User: The target is a DUF86 domain-containing protein from Actinomycetes: MSRTEPELLRTALLHLDFIDEYASMDLEQSVVVDAIALRLAGMIDALSGLPAPVLDDLFGEDWSAMRGLRNRIAHGYHLVAPEVLRITVIEELPDVREIIESRLRTS

The starting nanobody, numbered sequentially along its chain, is: QVQLQESGGGLVQAGGSLRLSCAASGNIDSINDMGWYRQAPGKEREFVAAILRSGATAYADSVKGRFTISRDNAKNTVYLQMNSLKPEDTAVYYCASLDYDYWGQGTQVTVSS

The two are predicted to dock like this:
Amino acid sequence: MSRTEPELLRTALLHLDFIDEYASMDLEQSVVVDAIALRLAGMIDALSGLPAPVLDDLFGEDWSAMRGLRNRIAHGYHLVAPEVLRITVIEELPDVREIIESRLRTS
Amino acid sequence: QVQLQESGGGLVQAGGSLRLSCAASGNIDSINDMGWYRQAPGKEREFVAAILRSGATAYADSVKGRFTISRDNAKNTVYLQMNSLKPEDTAVYYCASLDYDYWGQGTQVTVSS
């Protein structure tokens, strides 16, 4: 059964809520970093259920970067630097959350 | 179909500086976040620095305070300024997209004591 746009967006927000919780923990610990990476993949997988025109409208060029990150978590995780995950959480995810929340408010 | 070309490597004395460049060409619309990795003989490739599309930067602890990554979007070029070089920085330096689909050929940096 296909999931609706609001269901997919709320699933992505659930993953973001967990990431915010984990980001308050000790990011020097690999288990915390691994949990964040898993939730990032989950968020991106939820968003990938949206039609391509919706993803382009919401994220534009940033969507290809998000897909790339998800693929590397699945297939090249040994190359993913914890330092990059940290700055992604701090500097990039707040904008992603606002985009998703705004879409839910206006749909 | 992105080509990444490193340049700027060489031999330098400890305490010296080098600036590495990574020029991107081809279908560059498919790349966003960029980074530098390095590999010393007999060791695994390790993260050095990254710059995200947003401009945010990250560094390995071993180079923080000494190395600076920057980007010139008009030239599609990423730079690594390496100051206060140590013999331990000796390695082949690779430029990469952070989805890891694209890597440069590497440029040798050798720091003599």

Model: All structures and binding changes discussed here are computed, and none is confirmed by measurement.

User: Does tyrosine in place of Arg53, in the binder's CDR2, hurt or help binding?

Model: It is predicted to hurt. Arg53 forms salt bridges with the target's Glu61 and Asp62, and the mutant cannot be placed reliably on the target. Neutral tyrosine probably cannot replace that charge pairing, so the starting design stays.

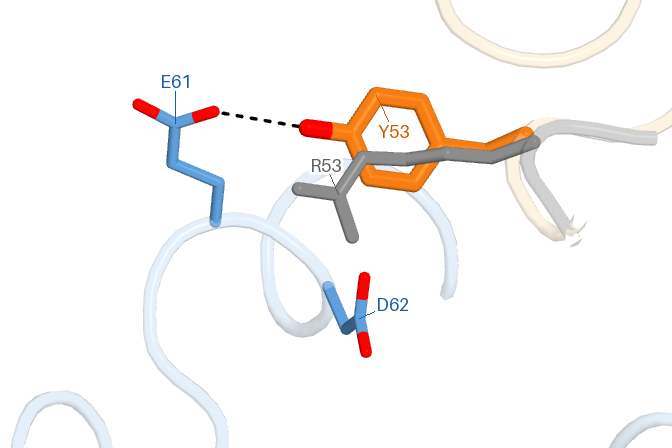
Tyrosine in place of Arg53 near Glu61 and Asp62, with the old side chain gray, the new one orange and target residues blue. Dashes in these pictures mark polar contacts in a single prediction; the discussion ignores those that don't recur across predictions.

User: Is the mutant with lysine in place of Leu98, in CDR3, a stronger binder?

Model: No, it is predicted to be weaker. Leu98 rests against the target's Val84, whereas the mutant has no dependable binding position. A charged side chain likely suits this nonpolar contact poorly.

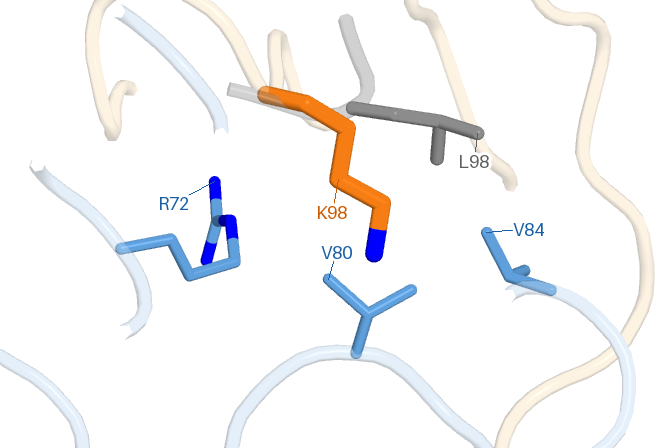
Lysine in place of Leu98, with the target's Arg72, Val80 and Val84.

User: Should glycine in place of Asn32, in CDR1, be considered a downgrade?

Model: No, it is a predicted upgrade and becomes the best design so far. Asn32 hydrogen-bonds to the target's Ser64 and touches Ala65, while glycine makes no lasting contact. The binder's Ser30 gains a hydrogen bond to the target's Glu61, but Asp29 nears that same negative charge and Tyr100 loses some packing. Glycine may let the loop settle differently, though these contacts do not clearly explain the gain.

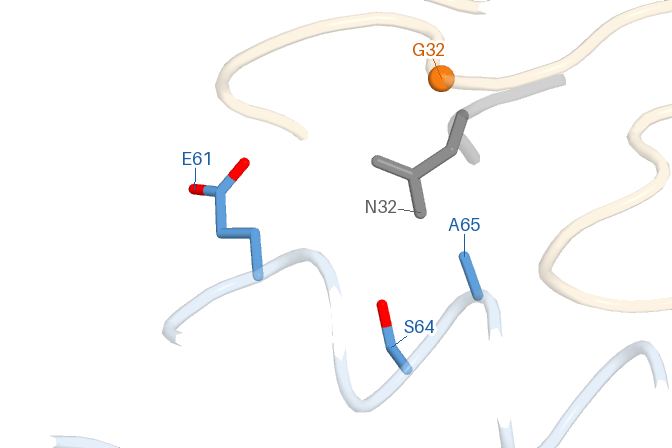
Glycine in place of Asn32, with the target's Glu61, Ser64 and Ala65.

User: Would phenylalanine in place of Ala56, in CDR2, make binding worse or better?

Model: Much worse, according to the prediction. Ala56 sits against the target's Glu91, and with phenylalanine no trustworthy complex emerges. A bulky nonpolar ring may fit badly beside that acidic helix surface.

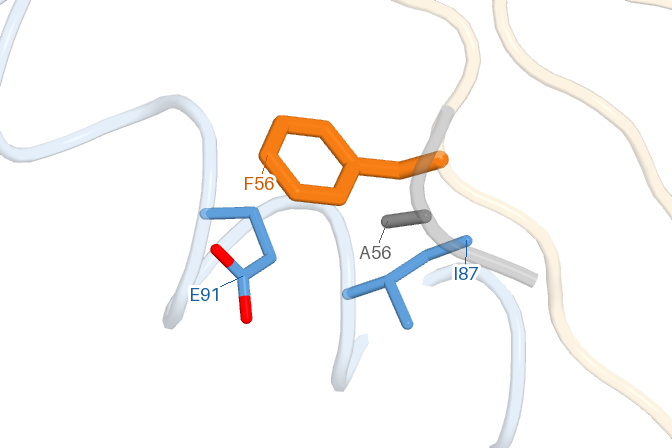
Phenylalanine in place of Ala56, with the target's Ile87 and Glu91.

User: Would phenylalanine in place of Asp99, in CDR3, be a step backward?

Model: No, it is a large predicted step forward, and this mutant is now the best design so far. Asp99 touches the target's Ala65, while the ring reaches Gly68, Leu69 and Val84. The binder's Tyr100 also gains hydrogen bonds to the target backbone at Ser64 and Gly68, although Tyr37 lets go of the target's Leu79. Covering a nonpolar patch with a ring instead of a charge plausibly drives the gain.

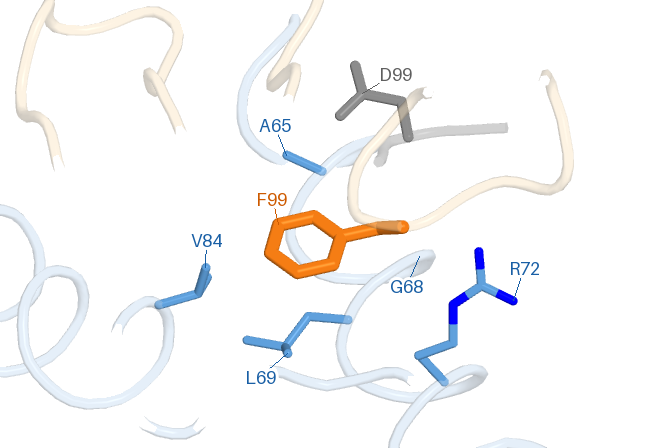
Phenylalanine in place of Asp99 near the target's Gly68, Leu69 and Val84, with the old binder laid onto the new pose.

User: Does isoleucine in place of Ser54, in CDR2, hurt or help?

Model: It hurts badly in the prediction. Ser54 hydrogen-bonds to the target's Glu92, while isoleucine only leans against Glu91 and Glu92. The binder's Asp29 and Asp33 also end up near target glutamates. The lost hydrogen bond and like-charge repulsion may both contribute.

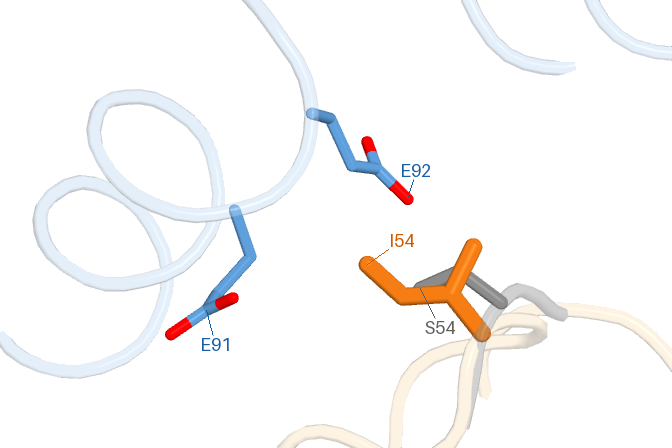
Isoleucine in place of Ser54, with the target's Glu91 and Glu92.

User: Does valine in place of Phe99 give a stronger binder?

Model: No, a weaker one is expected. Valine keeps the contacts with the target's Gly68 and Leu69 but loses Val84, and the binder's Tyr100 loses its hold on Gly68. Valine seems too short to span the patch.

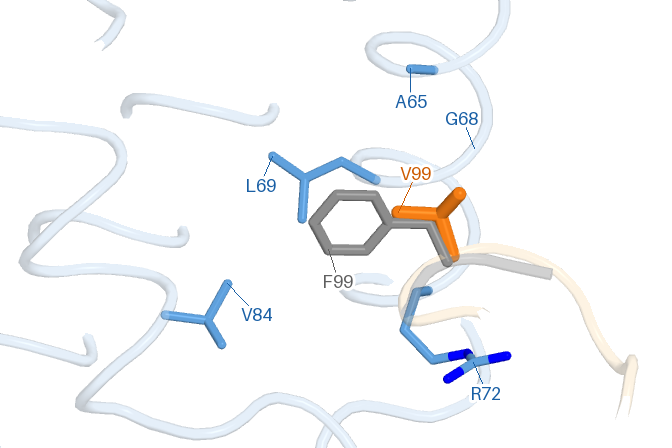
Valine in place of Phe99, with the target's Gly68, Leu69 and Val84.

User: Take tyrosine in place of Leu52, proline in place of Arg53 and threonine in place of Ala56, all in CDR2. Is that a downgrade?

Model: Yes, a large predicted downgrade, with no reliable binding position. The original residues touch the target's Ile87, Glu91 and Glu92 and pair with Glu61 and Asp62. Losing arginine's charge is a plausible cause, but the mutations' effects cannot be separated.

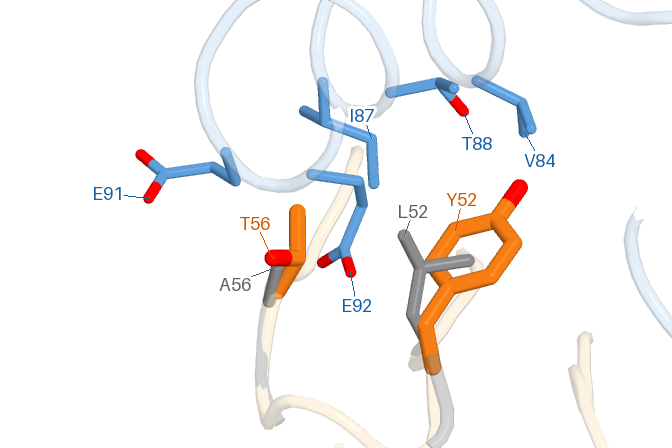
Tyrosine in place of Leu52 and threonine in place of Ala56 near the target's Ile87, Glu91 and Glu92, with the mutant laid onto the earlier pose.

User: Would methionine in place of Phe99 make binding worse or better?

Model: Far worse, as modelled. Methionine touches the target's Ala65 and Leu69 but gives up Gly68 and Val84, and the binder's Ser54 and Tyr100 lose hydrogen bonds. Since it fares worse than the smaller valine, shape probably matters here as well as nonpolar bulk.

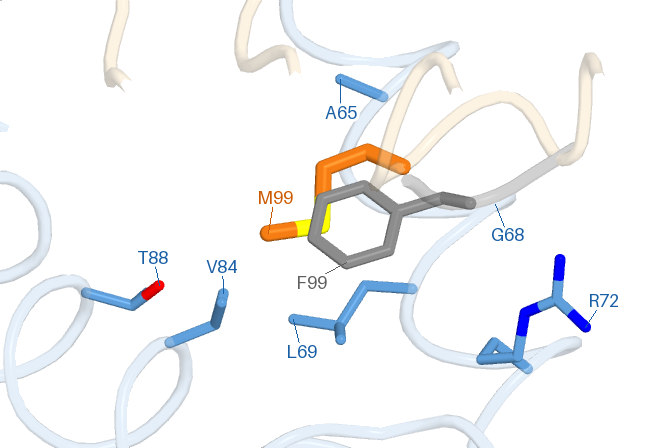
Methionine in place of Phe99, with the target's Ala65, Gly68, Leu69 and Val84.

User: Would lysine in place of Arg53 be a step backward?

Model: Yes, predicted binding worsens. Lysine keeps the salt bridge to the target's Asp62 but loses Glu61, and the binder's Ser54 and Tyr100 again lose hydrogen bonds. Arginine's broad charged end appears better able to engage both acids.

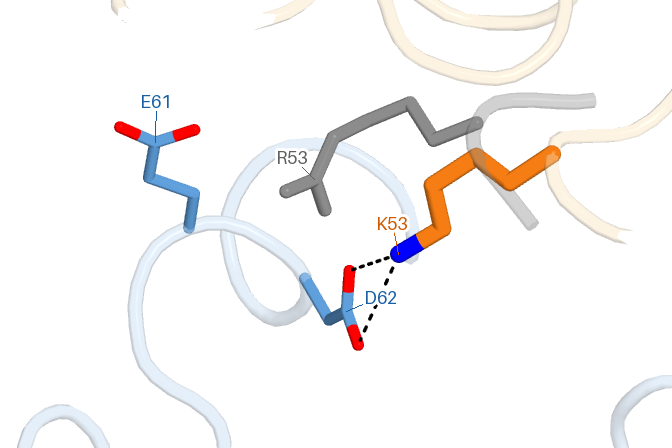
Lysine in place of Arg53, with the target's Glu61 and Asp62.

User: Does serine in place of Phe99 hurt or help?

Model: It is predicted to hurt a great deal. Serine touches only the target's Ala65, giving up Gly68, Leu69 and Val84, and the binder's Tyr100 loses its hydrogen bonds to the target backbone. A small polar group presumably leaves the patch uncovered.

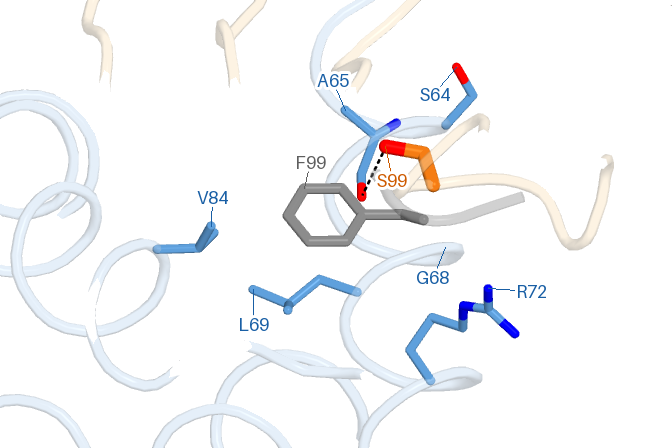
Serine in place of Phe99, with the target's Ala65, Gly68, Leu69 and Val84.

User: Is the mutant with tryptophan in place of Ala58, in CDR2, a stronger binder?

Model: No, it is computed to be much weaker, and its position on the target is uncertain. Ala58 fits against the target's Glu83 and Ile87, where there is probably no room for tryptophan.

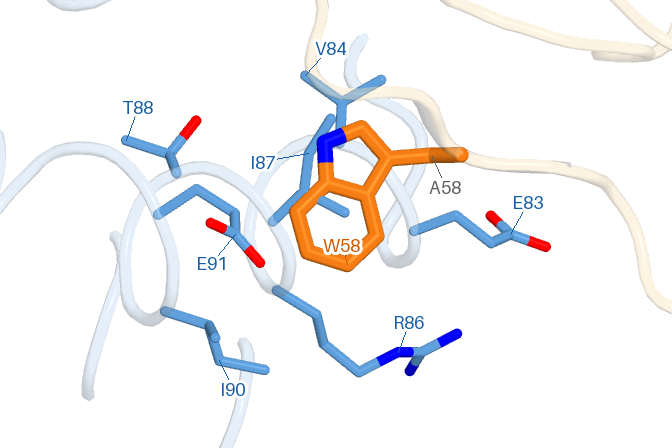
Tryptophan in place of Ala58 near the target's Glu83 and Ile87, with the mutant laid onto the earlier pose.

User: Is glycine in place of Ser97, in CDR3, a downgrade?

Model: Yes, a steep one in the prediction. Ser97 only grazes the target's Arg72 and glycine holds no contact, which explains little. Farther away, the binder's Arg53 loses its salt bridge to Glu61 and Ser54 its hydrogen bond to Glu92. A looser CDR3 may shift the whole binder.

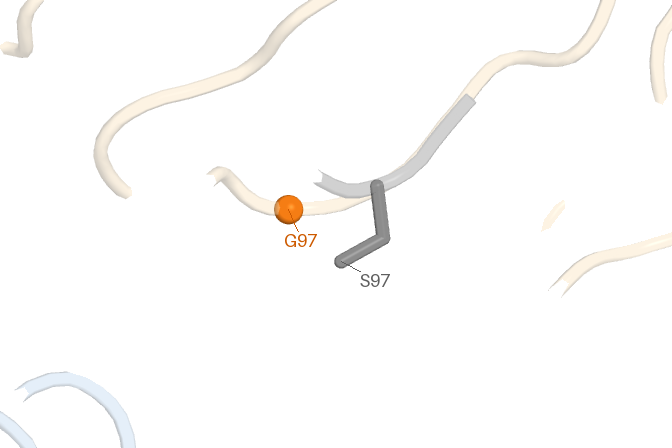
Glycine in place of Ser97, with no target residue close enough to be drawn.

User: Would binding be worse or better with arginine in place of Ser30 in CDR1, serine in place of Ala50 in CDR2 and valine in place of Leu98 in CDR3?

Model: Much worse is the prediction, and no convincing complex forms. Beforehand, Ser30 hydrogen-bonds to the target's Glu61, while Leu98 rests on Val84 and Ala50 brushes it. Disturbing the fit around Val84 could matter, but no single mutation can be blamed.

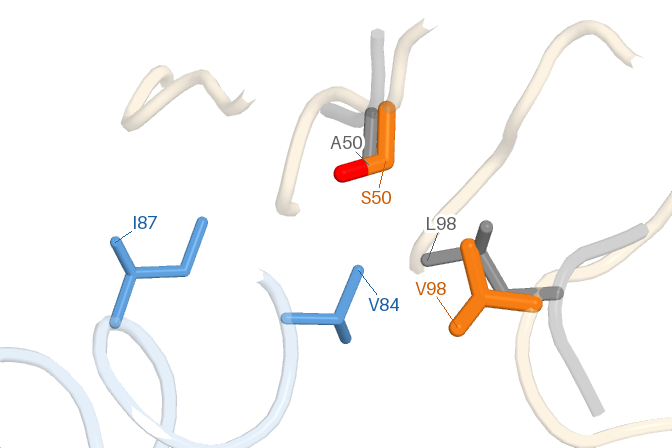
Valine in place of Leu98 and serine in place of Ala50, with the target's Val84 and Ile87.

User: Would asparagine in place of Arg53 be a step backward?

Model: Yes, predicted binding worsens sharply. The salt bridges to the target's Glu61 and Asp62 disappear, and asparagine finds no steady partner. It is likely too short, besides being uncharged.

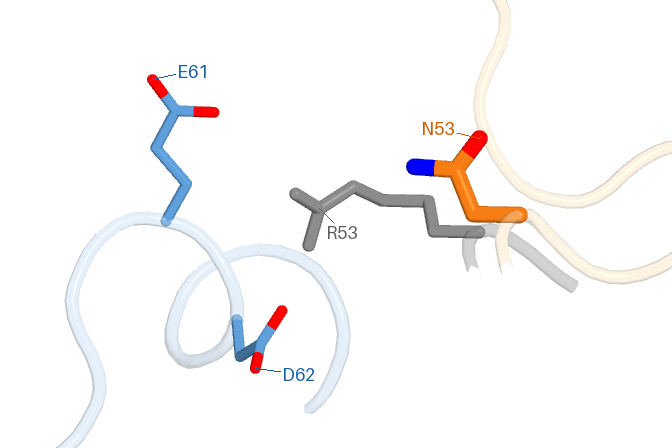
Asparagine in place of Arg53, with the target's Glu61 and Asp62.

User: Does serine in place of Arg53 hurt or help?

Model: It is expected to hurt severely. Serine also loses the salt bridges without making a stable contact, and the binder's Tyr100 loses its hydrogen bond to the target's Gly68 backbone. Polarity alone seems no substitute for reach and charge.

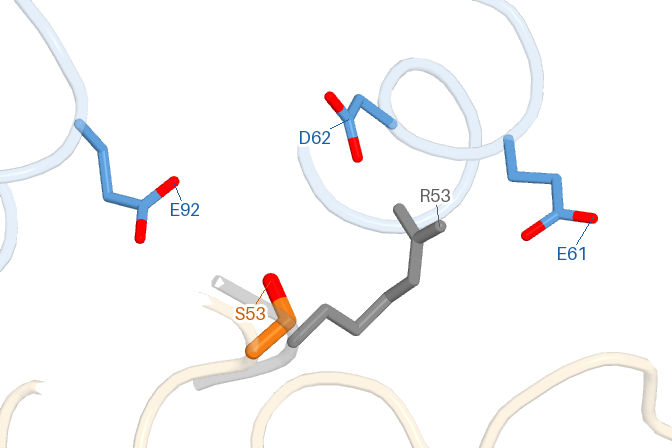
Serine in place of Arg53, with the target's Glu61, Asp62 and Glu92.

User: Do isoleucine in place of Ser30, asparagine in place of Ala56 and tyrosine in place of Phe99 together give a stronger binder?

Model: Yes, it is predicted to be stronger, and all three are kept. Tyr99 retains the ring's contacts with the target's Gly68, Leu69 and Val84 and adds Ala65. Asn56 stays against Glu91 and adds a hydrogen bond to Glu92. Ile30 gives up the hydrogen bond to Glu61 and only skims Ser64, and the binder's Leu52 loses contact with Ile87. The added contacts may outweigh the losses, but no mutation can be credited alone.

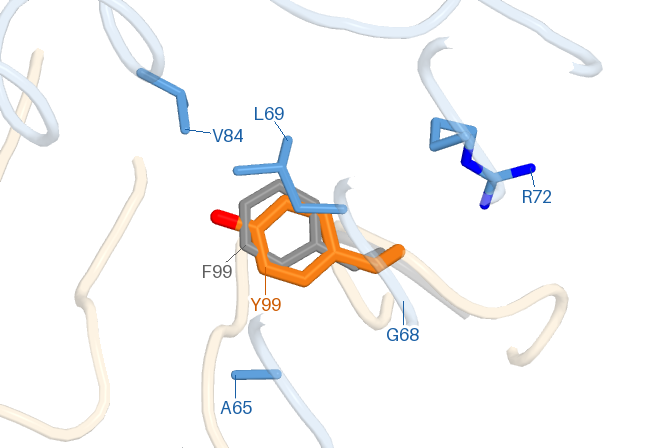
Tyrosine in place of Phe99, with the target's Ala65, Gly68, Leu69 and Val84.

User: Which design is best overall?

Model: That last mutant, which carries Ile30, Gly32, Asn56 and Tyr99. It is predicted to bind far better than the starting design, with a confidently modelled interface.

Its sequence is: QVQLQESGGGLVQAGGSLRLSCAASGNIDIIGDMGWYRQAPGKEREFVAAILRSGNTAYADSVKGRFTISRDNAKNTVYLQMNSLKPEDTAVYYCASLYYDYWGQGTQVTVSS

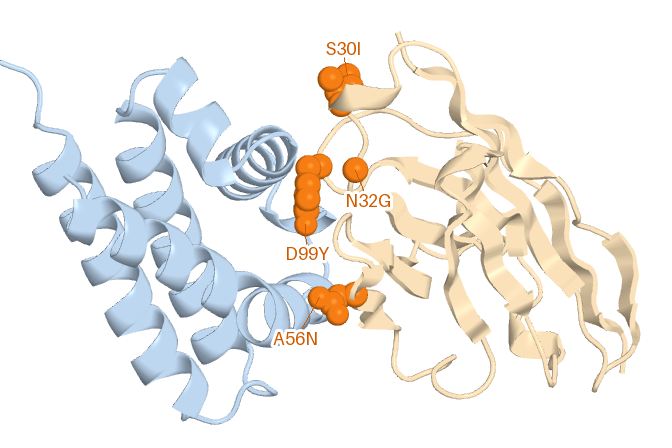
The final complex, with the target pale blue, the binder pale orange and side chains that differ from the start as orange spheres.

User: What does this target want from a binder?

Model: The predictions favor an aromatic ring at binder position 99, over the target's Gly68, Leu69 and Val84, and arginine at 53, pairing with Glu61 and Asp62. Near the target's Glu92 they favor small hydrogen-bond donors: serine at 54 and, less certainly, asparagine at 56. They also favor leucine at 98, alanine at 58, serine at 97 and glycine at 32. In the final model, the binder's Phe47 covers the target's Ala81, Glu83 and Val84, Tyr100 hydrogen-bonds to Ser64 and Gly68, and Asp101 pairs with Arg72, though none of these is tested by mutation.

The predictions argue against replacing Arg53, even with lysine, and against nonaromatic residues at 99, large rings at 56 or 58, a nonpolar side chain at 54, a positive charge at 98 and glycine at 97.